This site asks a binder to cover exposed methionine, phenylalanine and tryptophan side chains while also satisfying the charged and polar groups around them. It lies on a RanBP2-type domain-containing protein from Glaciecola, against which a series of antibody Fv mutants was ranked. Nothing was measured: all structures and outcomes came from computational prediction.

Target sequence, possibly one domain of the protein: MQRFFRHHDRFHVYQVKSILDDAGIPCFVKNELVQGAIGEIPPMDSEPEIWLQDSEWQSKAQKILDSFYQEQAAISADNKNDWACAHCGQMNEFQFAICWKCQEPRVKDTGQS

Starting Fv: VH: QITLKESGPTLVKPTQTLTLTCTFSGFSFSTDDLWISWIRQPPGKALEWLASIFWTDYKSYNPSLKSRLTVTKDTSKNQVVLTMTNMDPVDTATYYCARGYWLVFDYWGQGTLVTVSS VL: DIQMTQSPSSLSTSVGDRVTITCRASQDIDDAVAWYQQKPGKAPKLLIYDAKRLQSGVASRFSGSGSGTDFTFTISSLQPEDVATYFCQQFHTDPLTFGQGTKLEIK

Co-folded model of the target and the binder:
């Protein structure tokens, strides 16, 4: 076994777990449940961890994780700018997917209208 | 009151198979995300990890010894059993069973010295 | 396999002195290090896990630090009962591996 990933956000750990499962990478989650750990190890306070069943998967798992973060960063960068509606020209805050004035959806491209 | 105790022969001849039993109490090996591991220590030398077994029956072995090792469990008896084949004088060591939450060993048995000689 | 290189191999010092023992991993293991105390004729006792976390019931004079490849174990004020051999262990990747130990003695 090999420890692969740890994060304070439990939902993020399970997101990564799901991505590895979809890729067919055998892994465990440590600190998934609070039950049974008494006294010496406080599992409630411990961050969840993903452990690869075999270390041969490390390189593939890391590439998958890196690709996921690059995609998330690209999505966040695209969505963080306020945008002008291609239909009516109204400025909209970045969190809106539809123009508040004319109800047309945000056009997302490589900088072309 | 967590306890582990190793039992089995203390003298083994070369080529024979060693069988050691770890009998434990004071915790459940069914839902607690615990590992039971076998670790040995030759006289005056470093500890060497042999094998681990998870409550789900997942097993992990030291690759250098994997062809000689088998670990099994009997949860109804609170036992984990190690079998090591083709014993050699270099395998003379104190053999421990230990409990760990994810391979950090918080409780150890007292150990049993196994001597391999003709 | 991850090699754990421990130093010094032996140390002789006085009651009340600060003791420092180091352990180097052959590759990055983040914080996946435990430290054990072993007295003659006895099983090891867990002192420190996750590089710096003190095991419950262990005296506060024991501490650990480090991340990546370089780890340090410290006894802030040596007591007579601390005479033992001390081991580091990595649990980042199978096979689990241990340092050769540091034998600690009192002058």
């Amino acid at each position: 076994m090999q420890r692969f990933f740890r994060h304070h956000d439990r939902f993020h750990v399970y997101q990564v777990k799901s991505i590895l499962d979809d890729a067919g990478i055998p892994c465990f989650v440590k600190n998934e449940l609070v039950q049974g750990a008494i006294g010496e190890i406080p599992p409630m306070d411990s961050e969840p961890e993903i452990w690869l069943q075999d270390s041969e998967w490390q390189s593939k798992a890391q590439k998958i994780l890196d690709s996921f973060y690059q995609e998330q960063a690209a999505i966040s960068a695209d969505n963080k700018n306020d945008w002008a509606c291609a239909h009516c020209g109204q400025m909209n805050e970045f969190q809106f997917a539809i123009c508040w004035k004319c109800q047309e959806p945000r056009v997302k491209d490589t900088g072309q209208s | 009151q967590i306890t582990l105790k190793e039992s089995g022969p203390t003298l083994v001849k070369p080529t024979q198979t060693l069988t050691l039993t770890c009998t434990f109490s004071g915790f459940s090996f069914s839902t607690d995300d615990l590992w039971i591991s076998w670790i040995r220590q030759p006289p005056g030398k470093a500890l060497e990890w042999l094998a681990s077994i998870f409550w789900t029956d997942y097993k992990s072995y030291n690759p250098s010894l994997k062809s000689r090792l088998t670990v099994t469990k009997d949860t109804s008896k609170n036992q984990v059993v190690l079998t090591m084949t083709n014993m050699d004088p270099v395998d003379t060591a104190t053999y421990y069973c230990a409990r760990g939450y994810w391979l950090v060993f918080d409780y150890w048995g007292q150990g049993t010295l196994v001597t391999v000689s003709s | 396999d991850i090699q754990m290189t421990q130093s010094p191999s032996s140390l002789s010092t006085s009651v009340g002195d600060r003791v420092t023992i180091t352990c180097r991993a052959s590759q990055d293991i983040d914080d996946a290090v435990a430290w054990y105390q072993q007295k003659p004729g006895k099983a090891p006792k867990l002192l420190i896990y996750d590089a710096k976390r003190l095991q419950s019931g262990v005296a506060s004079r024991f501490s650990g630090s480090g991340s990546g490849t370089d780890f340090t174990f410290t006894i802030s004020s040596l007591q007579p009962e601390d005479v033992a051999t001390y081991f580091c262990q990595q649990f980042h990747t199978d096979p689990l591996t241990f340092g050769q130990g540091t034998k600690l003695e009192i002058k």

Binder residues are marked HC (heavy chain) or LC (light chain), and unmarked residues belong to the target. Numbering runs sequentially along each chain and follows no antibody scheme.

In the starting model, hydrophobic HC side chains gathered around M1, F28 and W51, while LC D30 and LC D31 formed salt bridges with R3 and R6. Each mutant was built on the running best, initially this design.

## Mutant 1

HC Y101R was combined with HC Y107T. The first tyrosine had rested on K30 and hydrogen-bonded to N31, while the second had no steady contact. Predicted binding weakened relative to the running best. No reliable pose emerged. An arginine near K30 may have been repelled, but the replacements were not separated.

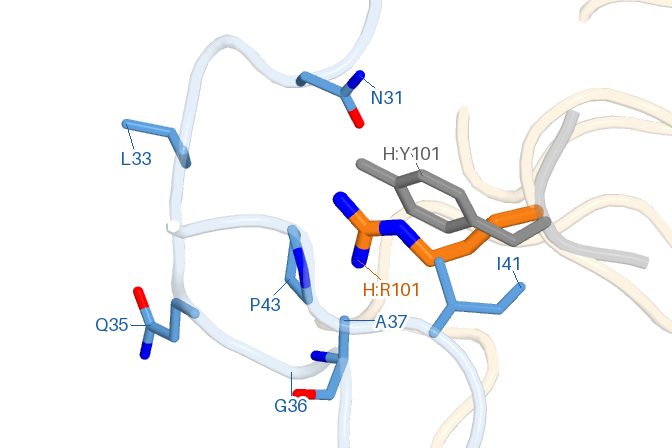
HC Y101R on the earlier pose near N31, L33 and Q35, with the old side chain gray, the new one orange and target residues blue. These views use one predicted model apiece and draw its polar contacts as dashes; the text goes by what most predictions agree on, which may be fewer bonds.

## Mutant 2

HC W102E replaced a ring lying against M1, F28, K30 and W51, and LC F91Y altered one that grazed R3 and W51. The pair was predicted to render the binder far less sticky. The complex could not be modelled confidently. A charge beside hydrophobic surface could be costly, as could the added hydroxyl.

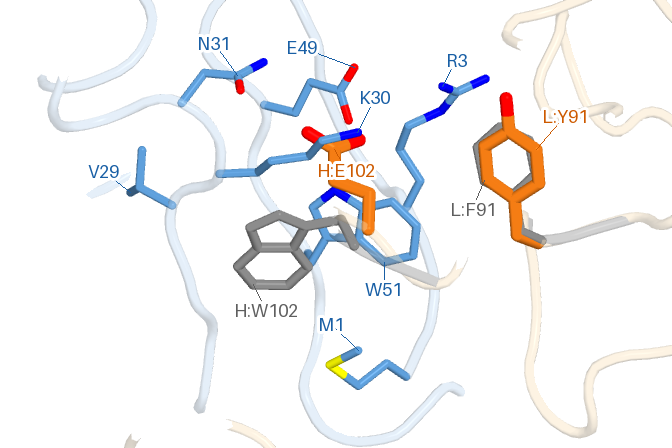
HC W102E and LC F91Y on the earlier pose, near M1, R3, K30 and W51.

## Mutant 3

HC L103P replaced a CDR-H3 leucine that touched M1. The computed binding call was a large loss. The pose was uncertain, but proline restricts the backbone and may have fitted poorly among the neighbours present in this design.

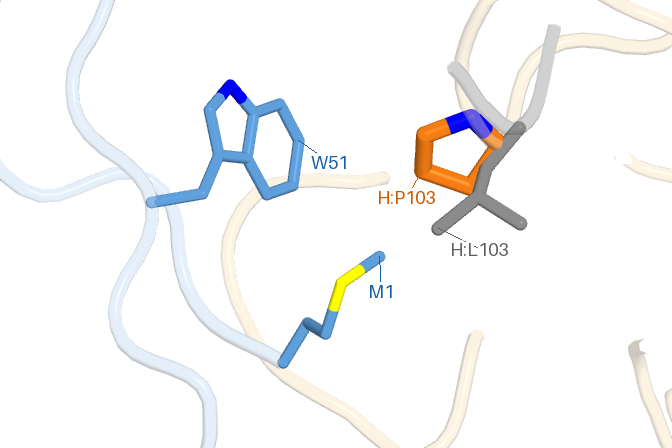
HC L103P on the earlier pose, near M1 and W51.

## Mutant 4

HC D33G removed a CDR-H1 carboxylate with no steady target contact. Predicted binding improved, and this mutant became the running best. The glycine made no steady contact either, but HC F54 now reached M1, HC W55 reached F28 and HC L103 reached W51. HC Y58 left F28, LC H92 eased off Q2, and HC Y101 lost its bond to N31. The benefit was probably indirect, through loop flexibility or charge removal.

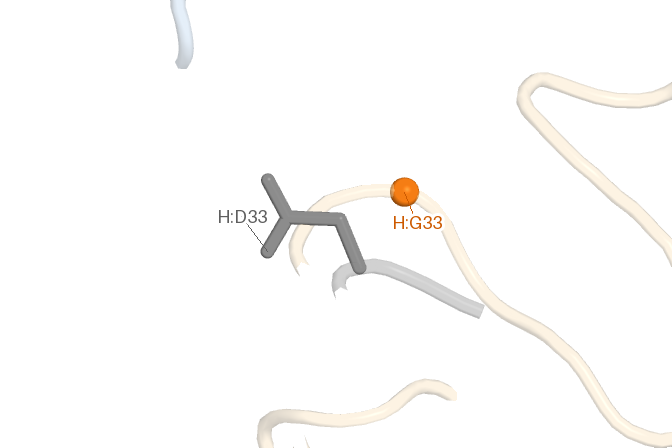
HC D33G, with the old binder laid onto the new pose.

## Mutant 5

LC D50T replaced a CDR-L2 aspartate that formed a salt bridge with R3. It rendered the modelled binder far less sticky. No dependable pose was found. Neutral threonine cannot preserve the ion pair, which plausibly explained the loss.

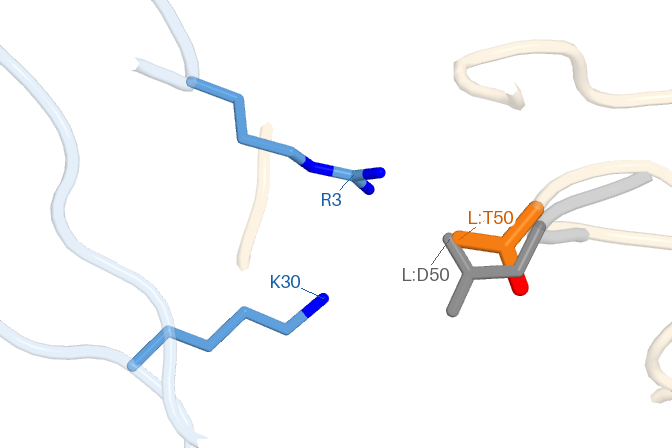
LC D50T on the earlier pose, near R3 and K30.

## Mutant 6

HC Y101I replaced a CDR-H3 tyrosine that by then lay against P42. The predicted binding call was a large loss. The binder could not be placed reliably. Together with mutant 1, this suggested that the position preferred a flat, polar ring to a branched or charged chain.

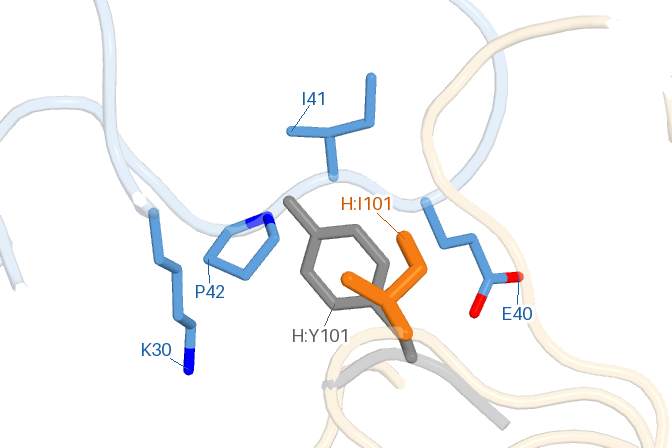
HC Y101I on the earlier pose, near K30, E40, I41 and P42.

## Mutant 7

HC W35F was paired with HC L103P. Both old residues had touched M1, and the leucine also W51. Predicted binding improved relative to the running best, and both replacements were carried forward.

In a shifted pose, HC F35 still touched M1, and HC P103 covered M1, F28 and W51, all of which HC W102 gave up. HC T31 and HC L34 gained I38, and HC F54 gained Q53. Given mutant 3, the proline's value appeared to depend on context. The smaller ring, the earlier HC D33G, or both may have let it settle onto the hydrophobic patch.

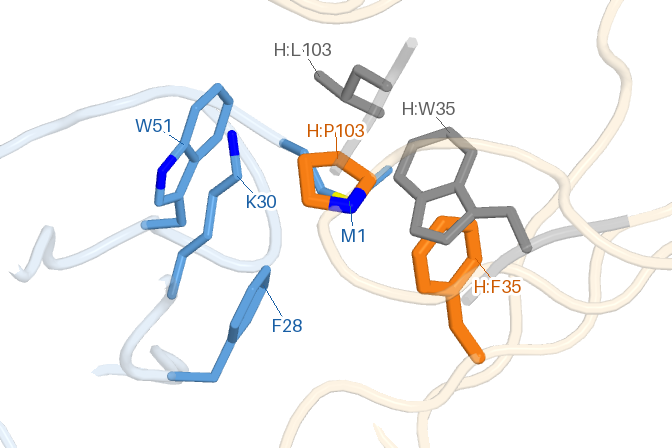
HC L103P and HC W35F with M1, F28, K30 and W51.

## Mutant 8

HC F54H altered a CDR-H2 ring resting on M1 and Q53. It was predicted to make the binder far less sticky. No trustworthy pose resulted. Histidine, being smaller and more polar, probably covered the methionine poorly.

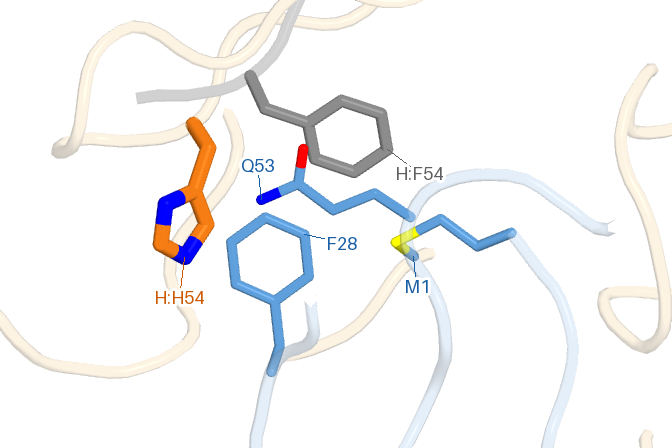
HC F54H with M1, F28 and Q53.

## Mutant 9

HC F54D put a carboxylate in place of the same ring on M1 and Q53. The computed call was a large loss of binding. The aspartate only brushed Q53, and the pose moved. HC W102 returned to M1 and F28, while CDR-H2 hydrogen bonds to D54 and E56 broke. A hydrophobic ring here seemed to steady the loop against the target.

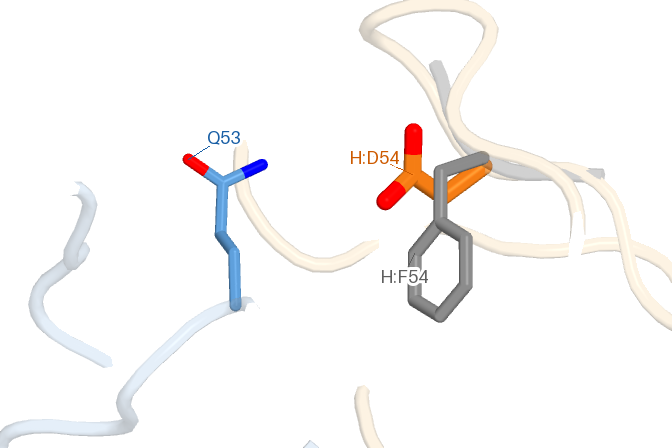
HC F54D near Q53, with the old binder laid onto the new pose.

## Mutant 10

HC F54Q, again at the M1 and Q53 contact, came with HC S60H, which replaced a serine hydrogen-bonded to D54. Predicted binding weakened greatly relative to the running best. The pose was unresolved. The result fitted a dislike of polar residues at HC position 54, although the histidine may have contributed.

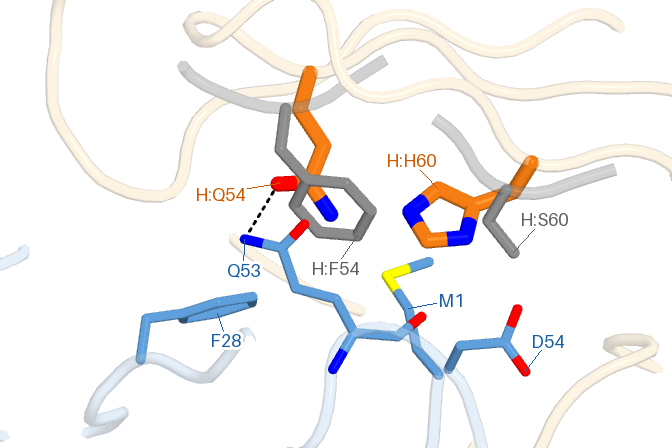
HC S60H and HC F54Q with M1, F28, Q53 and D54.

## Mutant 11

HC F35L and LC F91V replaced rings lying on M1 and W51, respectively. Together they rendered the modelled binder less sticky. The leucine kept M1, whereas the valine scarcely reached W51. Reduced hydrophobic coverage was a likely cause, but this pair alone could not show where it mattered.

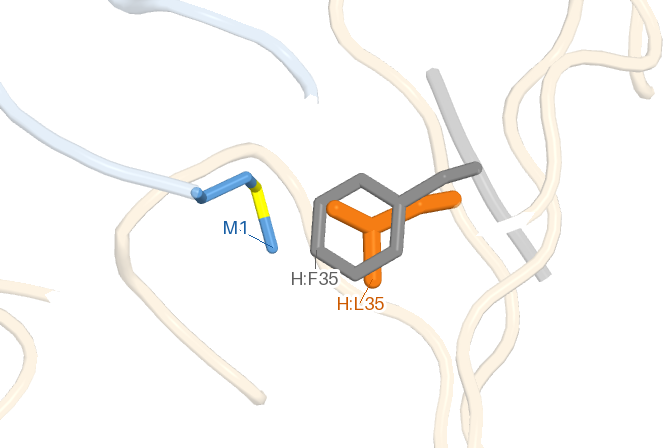
HC F35L beside M1.

## Mutant 12

HC Y58L accompanied LC T93I. The tyrosine had lain against P26, Q53, D54 and W57 and hydrogen-bonded to D54, E56 and W57, while the threonine touched Q2. The predicted binding call was a loss. The leucine kept only P26 and Q53, and the isoleucine added S55. The I38 contacts and the bond from HC S60 to D54 disappeared. Losing the tyrosine's reach and hydroxyl was a plausible cause, though not an isolated one.

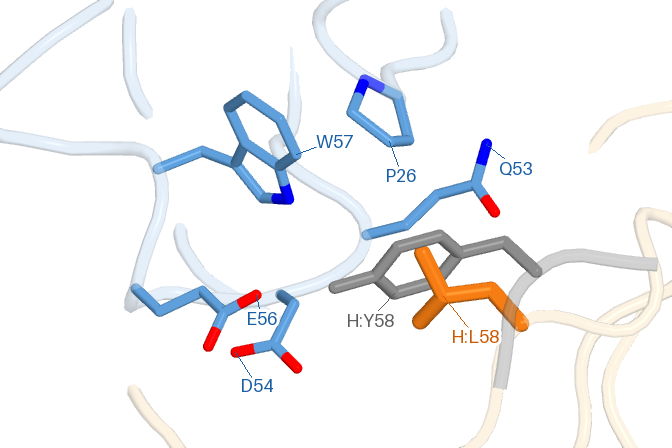
HC Y58L with P26, Q53, D54, E56 and W57.

## Mutant 13

HC S60Y replaced the serine bonded to D54, and LC D30W the aspartate paired with R3 and R6. Computed binding weakened sharply relative to the running best. No pose was convincing. Either bulky ring could have disrupted a contact suited to a small polar group.

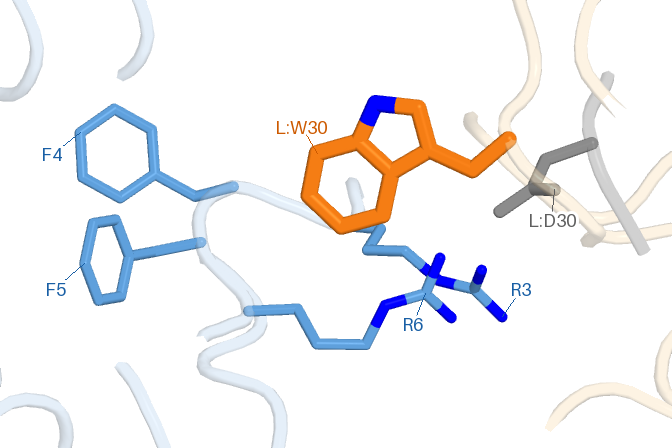
LC D30W with R3, F4, F5 and R6.

## Mutant 14

HC L34Y replaced a leucine on I38, and LC D31W an aspartate paired with R3. They were predicted to leave the binder far less sticky. Neither new ring made steady contact. HC T31 also lost I38 and HC Y58 its bond to E56, although LC D94 gained packing on M1. Lost charge pairing and lost packing may both have counted.

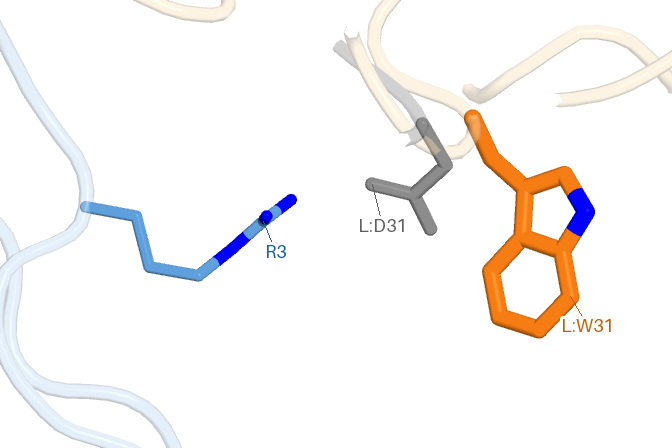
LC D31W beside R3.

## Mutant 15

LC F91V, now alone, replaced the CDR-L3 ring on W51. The predicted binding call was essentially no change, and the running best was retained. The valine again only grazed W51, so that contact seemed dispensable. This pointed to HC F35L as the likelier cause of the loss in mutant 11, consistent with methionine's tendency to associate with aromatic rings.

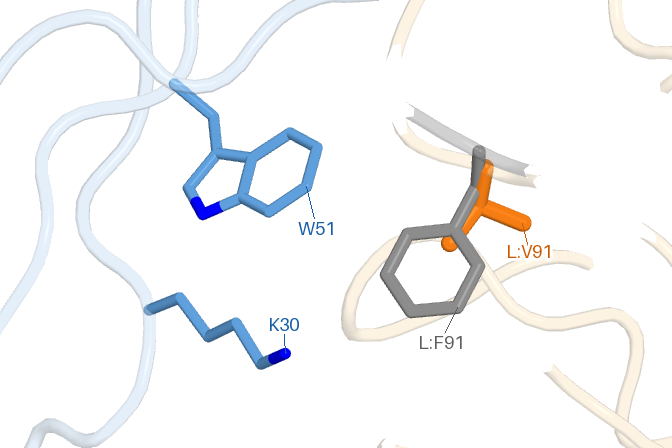
LC F91V with K30 and W51.

## Mutant 16

LC H92Y replaced a histidine that lightly touched M1, Q2, R3 and W51. Predicted binding weakened relative to the running best. The tyrosine made the same marginal contacts, HC F54 gained F28, and HC D32 was no longer close to the like-charged E32. These changes did not explain the loss.

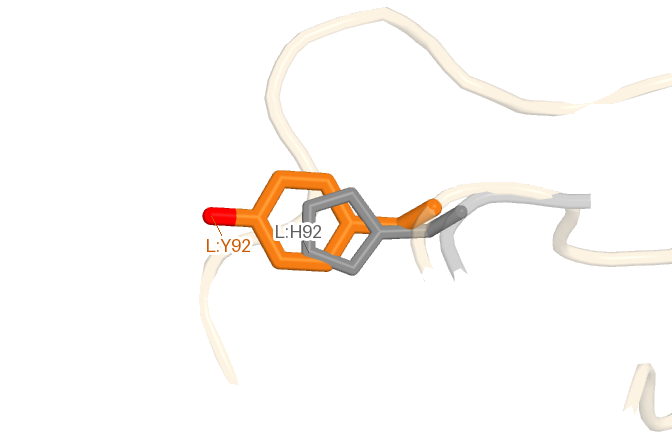
LC H92Y, with no target residue close enough to be drawn.

## Mutant 17

HC W102F shrank a ring that by then lay only against K30. It rendered the modelled binder about as sticky as before and was not kept. The phenylalanine touched both F28 and K30, and HC D32 again parted from E32. Tryptophan's full bulk appeared unnecessary in this pose.

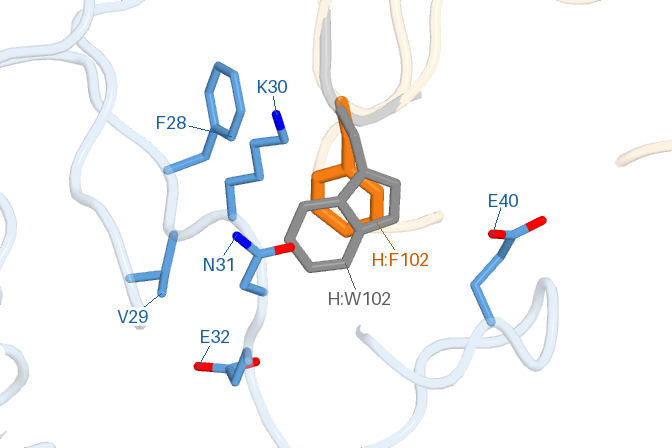
HC W102F with F28, K30, N31 and E32.

## Mutant 18

HC W102Q exchanged the same ring on K30 for a neutral amide. The predicted binding call was a large gain, and this mutant became the running best. The glutamine stayed against K30 and added a hydrogen bond to the backbone of N31. HC F54 moved from M1 to F28, and HC D32 parted from E32.

That separation had brought no net gain in mutants 16 and 17, so the new hydrogen bond was the likelier explanation. With HC P103 covering the hydrophobic patch, this position was presumably free for a polar role. The glutamate in mutant 2 differed in carrying a charge, lacking a side-chain donor and having no proline beside it.

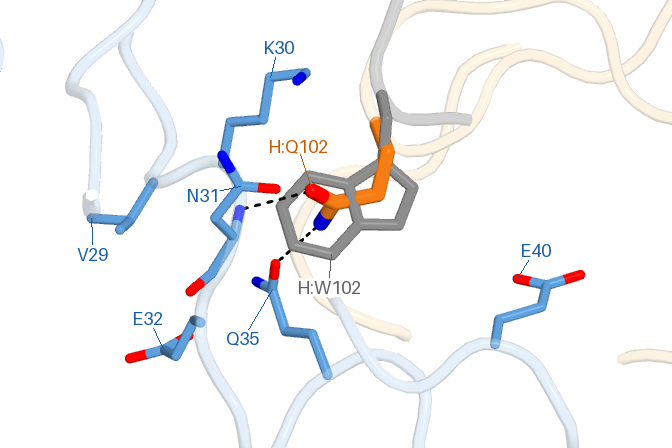
HC W102Q with V29, K30, N31 and E32.

## The best design

Mutant 18 was the best overall, with predicted binding far better than that of the start and a confidently modelled interface. It carried HC D33G, HC W35F, HC W102Q and HC L103P.

Final Fv: VH: QITLKESGPTLVKPTQTLTLTCTFSGFSFSTDGLFISWIRQPPGKALEWLASIFWTDYKSYNPSLKSRLTVTKDTSKNQVVLTMTNMDPVDTATYYCARGYQPVFDYWGQGTLVTVSS VL: DIQMTQSPSSLSTSVGDRVTITCRASQDIDDAVAWYQQKPGKAPKLLIYDAKRLQSGVASRFSGSGSGTDFTFTISSLQPEDVATYFCQQFHTDPLTFGQGTKLEIK

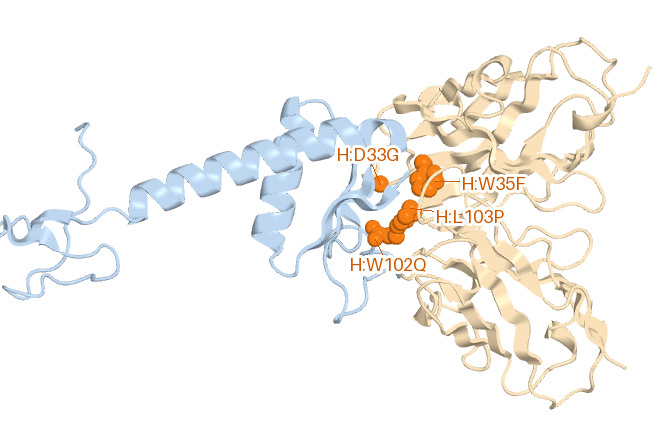
The final complex, with the target pale blue, the binder pale orange and side chains that differ from the start as orange spheres.

## What the predictions favored

The predictions favored compact hydrophobic cover for M1, F28 and W51. This came from HC F35, HC F54 and HC P103, with the proline succeeding only in the company of HC F35 and HC G33. Beside that patch they favored hydrogen-bonding side chains: HC Q102 toward the N31 backbone, and probably HC Y58 and a small HC S60 toward D54 through W57. Tyrosine remained the preferred residue at HC position 101.

The basic residues R3, R6 and K30 were best met by aspartates at LC positions 30, 31 and 50, although only the last was tested alone. LC position 91 tolerated a smaller side chain. The changes to avoid, on these predictions, were polar residues at HC position 54, aliphatic residues at HC positions 35 and 101, tyrosine at LC position 92, and removal of the LC carboxylates that faced the target's positive charges.